A nanobody against an Echinimonadaceae carrier domain

An exposed methionine marked the site on this carrier domain-containing protein from Echinimonadaceae. It projected from a helix, with the starting nanobody's CDR2 and CDR3 gathered around it, and beyond it lay a hydrophobic patch and an acidic rim. All structures and binding effects described here were predicted, and none was measured.

Target sequence: MTLSSSQLNQLTNILQQLLPGHAIEQWTDDTGLIGDIPEFDSMMLTNLLTAIEDVYQIEIDEAELSMDDFEDWGSLQQLTARLIHH

Starting nanobody: QVQLQESGGGLVQAGGSLRLSCAASGSISRINFAGWYRQAPGKEREFVAGILRFFGTNYADSVKGRFTISRDNAKNTVYLQMNSLKPEDTAVYYCAVSRGPITPVEILGGGAADYWGQGTQVTVSS

A model of the two together, with the target as the first chain:
């Protein structure tokens, strides 16, 4: 499963608001998140997931998540696609 | 309109245990952070323990290894298990929650909290 162009734009906008000093539009699928961006901690993860729920109008169950889902930009995109379609 | 109801406080001997509960009532759609704070007479309120909606708990250094925060999503309740209690743990314990964005500074100071409980007294006798 992959995000549509519209869905990817929505996710990018979420990240731009949460990480205003980062050029999200220049990220590649391999761009590291957890462990590579200092701001990307448990508090950021909670804020990010809440924003995803609001934007896509979904409810996320913690049991659906793994820390591996936040390893890099590609992983986060795949997580978001999985959450939207589930 | 959210009301927080703490329970479980009381008098206990040093070395003893207590379990505090914080039940939320009213309209809570999402709680991003729940925490316990305490205030002893003549002292400023201090952070004790917090739990994020997704991944993670935080503890003040003075309680690490002795206190455990947890939550029961089905009951919309947050717990604080307090073990190996000491006289210096004597304080009024407050539950607080936030539905908004979370930062470390706001957690430690309680500035991000949208709602506060009325407090429950914990007294540890020596």
């Amino acid at each position: 499963m992959t995000l549509s162009s519209s869905q990817l734009n929505q996710l990018t906008n979420i990240l731009q608001q949460l990480l205003p000093g980062h050029a999200i539009e220049q990220w590649t699928d391999d761009t590291g998140l957890i462990g590579d961006i200092p701001e990307f901690d448990s508090m950021m993860l909670t804020n990010l997931l809440t924003a995803i729920e609001d934007v896509y109008q979904i409810e996320i169950d913690e049991a659906e998540l793994s820390m591996d889902d936040f390893e890099d930009w590609g992983s986060l995109q795949q997580l978001t696609a999985r959450l939207i379609h589930h | 309109q959210v009301q927080l109801q703490e329970s479980g406080g009381g008098l206990v001997q040093a070395g003893g245990s207590l379990r505090l509960s914080c039940a939320a009532s009213g309209s809570i759609s999402r709680i991003n952070f729940a925490g316990w704070y305490r205030q002893a007479p003549g002292k400023e309120r201090e952070f004790v323990a917090g739990i994020l909606r997704f991944f993670g708990t935080n503890y003040a250094d003075s309680v690490k290894g002795r206190f455990t925060i947890s939550r029961d999503n089905a009951k919309n309740t947050v717990y604080l298990q307090m073990n190996s209690l000491k006289p210096e743990d004597t304080a009024v314990y407050y539950c607080a929650v936030s539905r908004g964005p979370i930062t470390p500074v706001e957690i430690l100071g309680g500035g991000a909290a949208d709602y506060w409980g009325q407090g429950t007294q914990v007294t540890v006798s020596s």

Numbering runs sequentially along each chain, not by an antibody scheme. Binder L52, I102, P104 and I107 surrounded that methionine, target M43. In CDR2, F54 lay against target T46, L49, I60, E62 and L65, and F55 against target L45, L65, M67 and F70. Salt bridges joined binder R30 to target E53 and D54, binder R53 to target E53, and framework R71 to target E62.

The first mutant, R53Y/N58L/I102S, was a far poorer predicted binder than the start. It could not be placed reliably on the target. Tyrosine removed the charge paired with target E53, and serine gave up the bulk that had covered target M43 and T46, so either loss may have mattered.

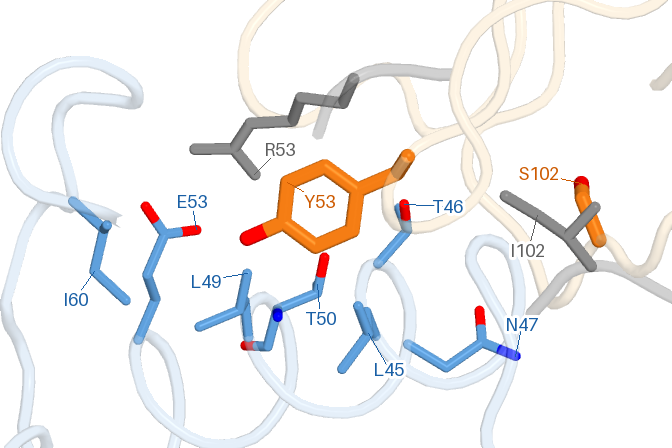
R53Y and I102S laid onto the earlier pose near target T46, N47 and E53, with old side chains gray, new ones orange and target residues blue. Only one of the repeated predictions is pictured each time, with dashes for its possible hydrogen bonds; some don't hold up in repeat predictions, and the text doesn't count them.

N58E/G109S was expected to bind more strongly and became the running best. In CDR2, N58 had only grazed target M43, whereas glutamate rested against it, perhaps thanks to its extra methylene. Position 109 in CDR3 stayed off the target, and binder R30 gained a hydrogen bond to the backbone of target I58. Neither edit was tested alone.

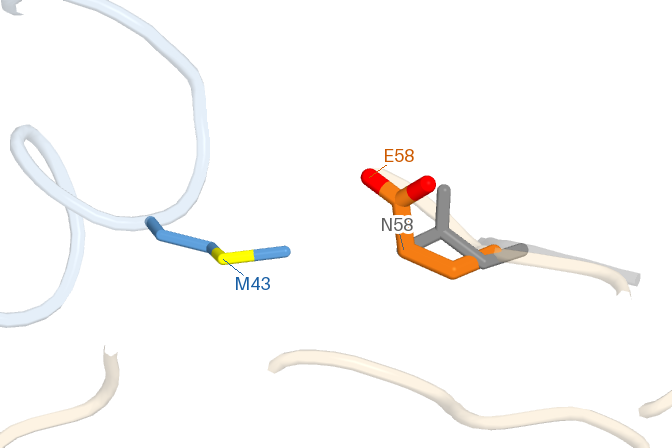
N58E beside target M43.

With N32Y/L52R/P101L, predicted binding fell sharply, and no dependable pose emerged. N32 in CDR1 had hydrogen-bonded to target T50, L52 had fitted against target S42 and M43, and P101 had brushed target N47. Tyrosine and arginine may have been too large so close to the helix.

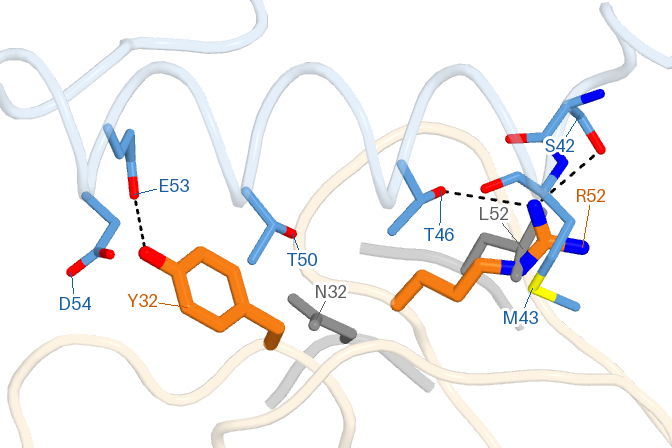
L52R and N32Y near target S42, M43, T46 and T50.

F54Q/P101H gave a poorer predicted binder. Glutamine hydrogen-bonded to the backbone of target E62 but abandoned the ring's contacts with target L49, I60 and L65. Histidine reached target N47, apparently too little to repay the lost hydrophobic packing.

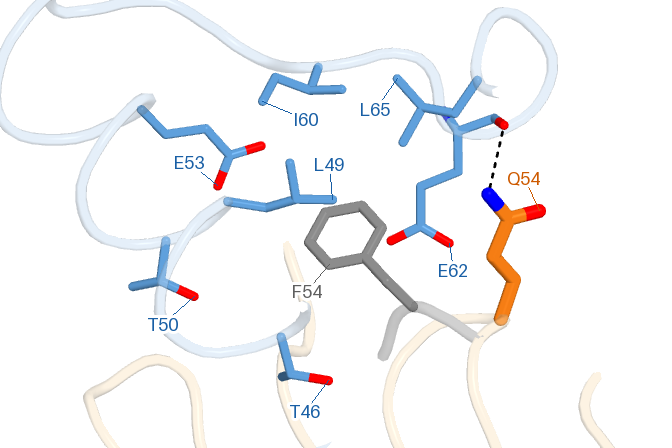
F54Q among target L49, I60, E62 and L65.

P101R/P104G left expected binding about the same and was not kept. Arginine extended from CDR3 to target L18 and N47, while glycine largely let go of target M43. The gain and the loss may have cancelled.

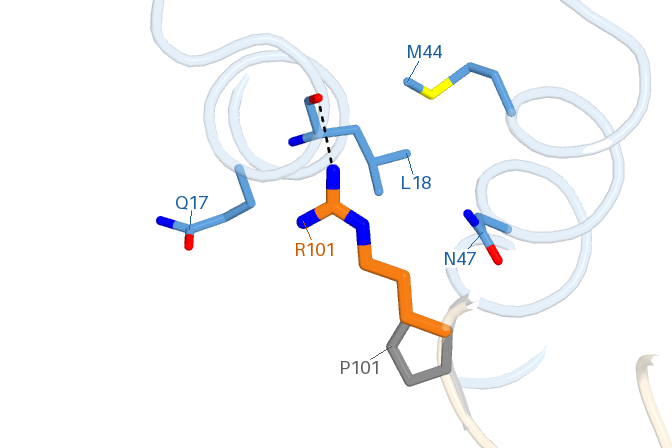
P101R near target L18 and N47.

The mutant L52V/F54L/I102T was expected to be a much weaker binder. Each edit shrank a side chain lying against the target helix that bears M43 and T46. The combined loss of nonpolar surface was a plausible cause, though there was no trustworthy pose to inspect.

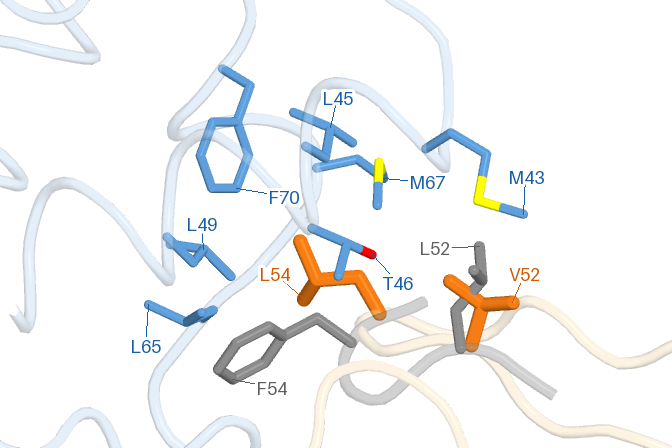
F54L and L52V near target M43, T46, L49 and L65.

R30Y/F54N/I102T was also a far poorer predicted binder, with no settled placement. Tyrosine in CDR1 could not replace the arginine's salt bridges to target E53 and D54, and the other edits put small polar groups where hydrophobic ones had met the target.

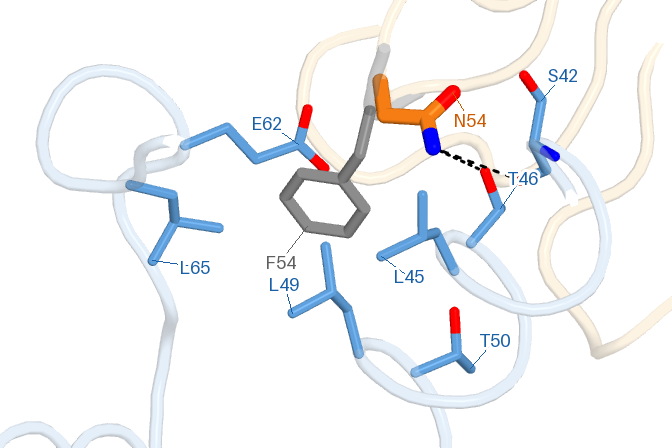
F54N near target T46, L49, E62 and L65.

L52I/F54L greatly weakened predicted binding and left the pose uncertain. Both side chains stayed hydrophobic, which suggested that shape mattered. Isoleucine branches nearer the backbone, here beside target S42 and M43, and leucine lacks the ring that had reached target I60 and L65.

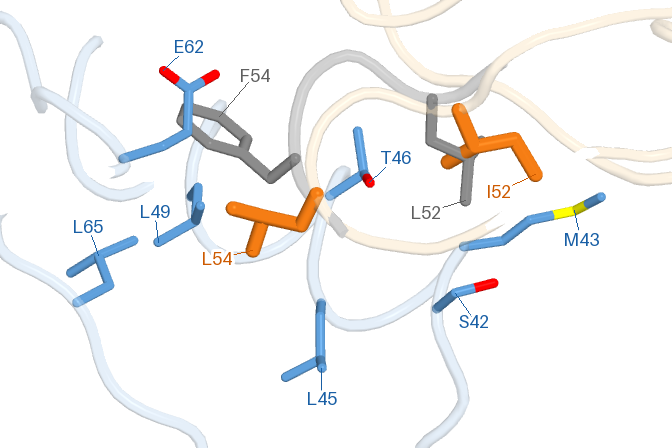
F54L and L52I near target S42, M43, L49 and L65.

F54D/P104M was expected to be a weaker binder. Methionine kept the proline's contact with target M43, but aspartate lost the ring's packing and set a negative charge near target E62, probably a repulsive pairing. Binder F55 also came away from target L65 and F70.

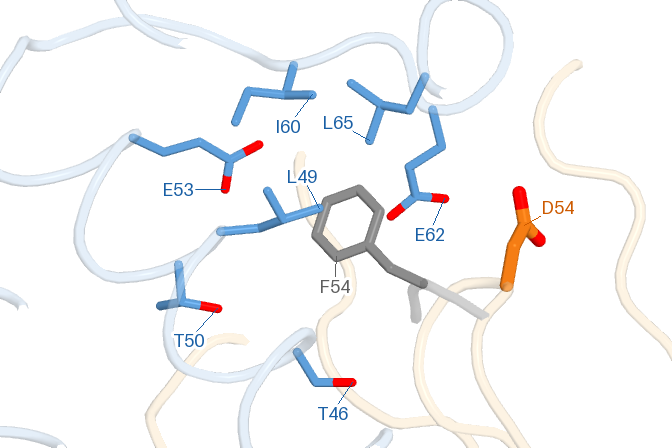
F54D near target L49, I60, E62 and L65.

S98I/P104E, a better predicted binder, took over as the running best. Glutamate lay against target M43 as proline had, and position 98 made no lasting target contact in either form. The contacts did not explain the gain, although an effect on the shape of CDR3 was possible.

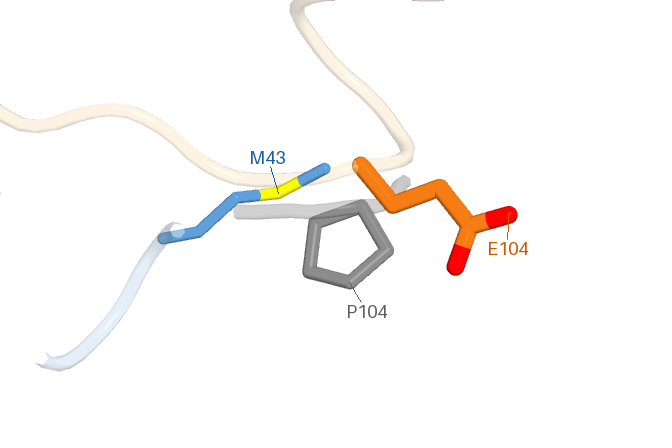
P104E beside target M43.

R53D/F55P/P101E produced a much poorer predicted binder that found no reliable position. Aspartate reversed the charge facing target E53. Proline removed the ring that had covered target L45, L65, M67 and F70, and it may also have distorted CDR2.

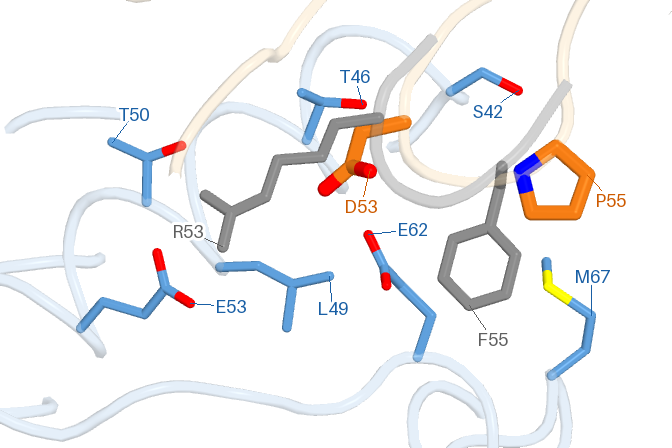
F55P and R53D near target L49, E53, E62 and M67.

V105E/A112G made no appreciable difference to predicted binding, so the running best stood. Neither CDR3 position engaged the target consistently, before or after.

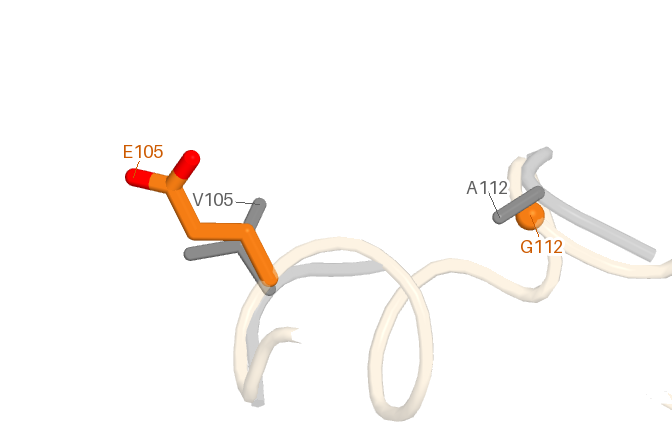
V105E and A112G, with no target residue close enough to draw.

For N32G/F54V, much weaker binding was expected. Glycine lost the hydrogen bond to target T50, and valine touched target L45 and L49 but fell short of I60 and L65. The salt bridges from binder R30 to target E53 and binder R71 to target E62 also vanished, suggesting a wider shift of the interface.

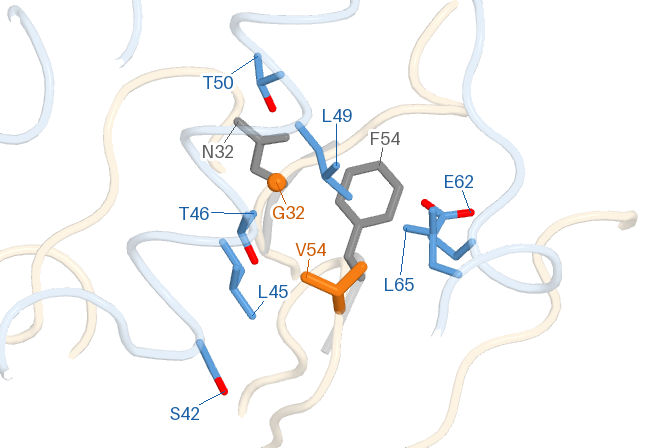
F54V and N32G near target L45, T46, L49 and T50.

R99L/G111S/A112G was a better predicted binder and was carried forward. None of these CDR3 residues held a steady target contact, although binder R30 now leaned on target T50. Any benefit was presumably indirect, and it could not be assigned to one edit.

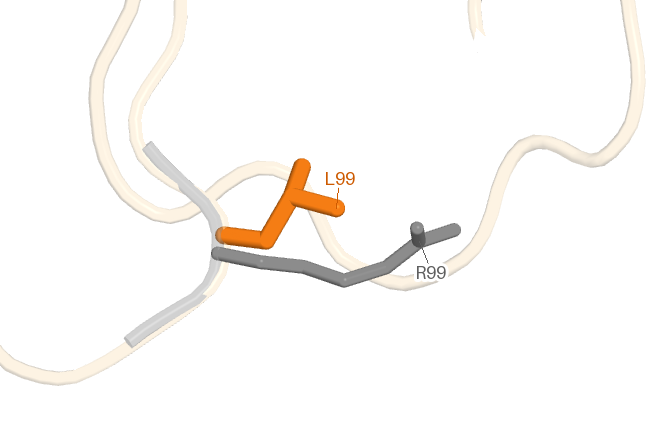
R99L, with no target residue close enough to draw.

R53T/F54M was expected to bind far more weakly than the new running best. Its pose was unresolved, but threonine could not keep the salt bridge to target E53, and flexible methionine may have been a poor substitute for the ring on the hydrophobic patch.

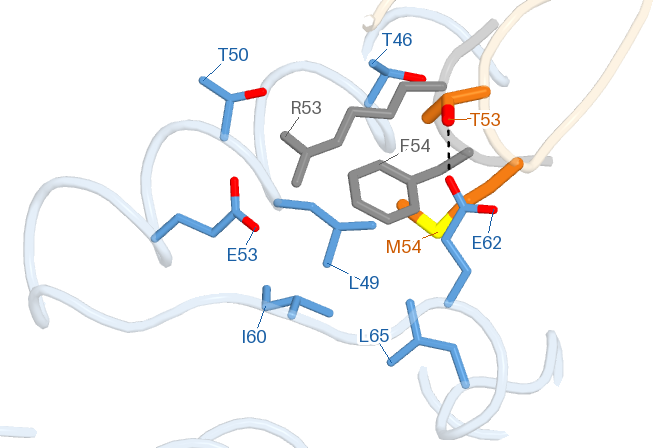
F54M and R53T near target L49, E53, I60 and L65.

L52T/F54T came out about level in predicted binding and was not adopted. Binder T52 only skimmed the helix, but T54 touched target L45 and hydrogen-bonded to target T46 and the backbone of S42. Binder R53 gained a salt bridge to target E62, while binder F55 lost some packing. New polar contacts apparently compensated, so a ring at position 54 was not indispensable.

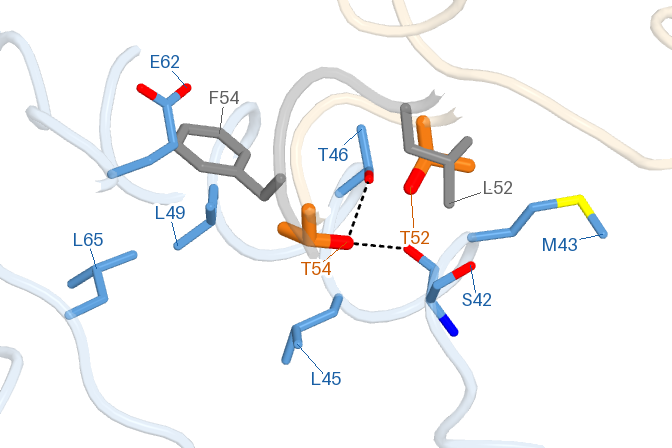
F54T and L52T near target S42, M43, L45 and T46.

N32Q/R53N/I102N was a far poorer predicted binder and lacked a credible pose. Likely costs were the salt bridge to target E53 and the hydrophobic cover over target M43, while the longer glutamine may have crowded target T46.

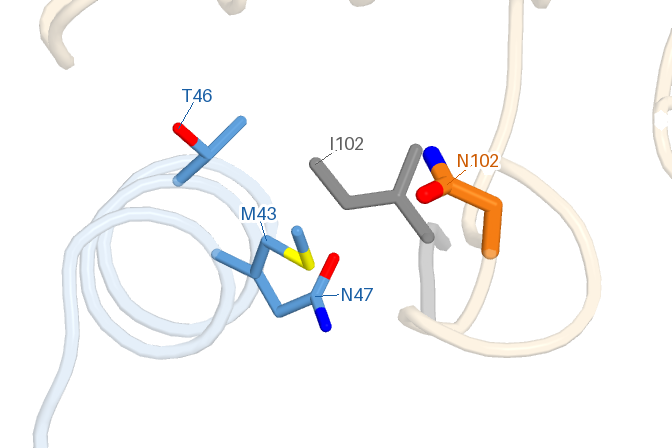
I102N laid onto the earlier pose near target M43, T46 and N47.

E58D/I102G was expected to be a weaker binder. The shorter aspartate no longer reached target M43. Glycine preserved the backbone hydrogen bond to target N47 but lost the packing on M43 and T46. Binder E104 also left the methionine and sat near the like charge of target D41. Uncovering M43 seemed the likeliest explanation.

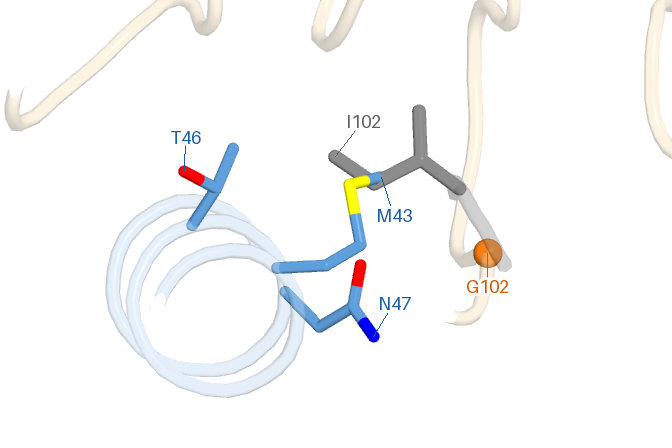
I102G near target M43, T46 and N47.

The best design overall combined N58E/G109S, S98I/P104E and R99L/G111S/A112G. It was a far better predicted binder than the start, with an interface modelled at moderate confidence.

Final nanobody: QVQLQESGGGLVQAGGSLRLSCAASGSISRINFAGWYRQAPGKEREFVAGILRFFGTEYADSVKGRFTISRDNAKNTVYLQMNSLKPEDTAVYYCAVILGPITEVEILSGSGADYWGQGTQVTVSS

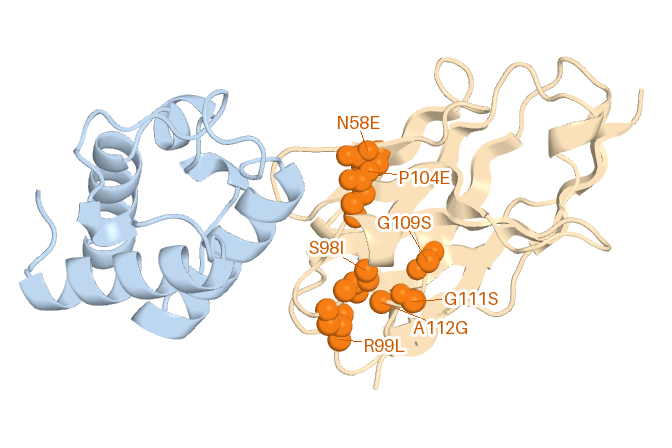
The final complex, with the target pale blue, the binder pale orange and side chains that differ from the start as orange spheres.

The predictions favored a binder that enclosed target M43, covered the hydrophobic patch and met the acidic rim with positive charge. Around the methionine, that meant hydrophobic binder residues L52, I102 and I107, joined by side chains able to reach it from positions 58 and 104, where glutamate served. On the patch, it meant binder F54 and F55, although threonines at both 52 and 54 offered a comparable alternative. At the rim, it meant binder arginines 30, 53 and 71 facing target E53, D54 and E62, with binder N32 retained against the neighboring helix.

The predictions argued against small or polar residues at binder position 102, an acid at 54, loss of the arginines, and even conservative hydrophobic swaps at 52 and 54 together. Because edits always came in groups, these remain inferences about individual positions. Every predicted gain left the central contacts intact and changed only the edge of the site or CDR3 residues off the interface.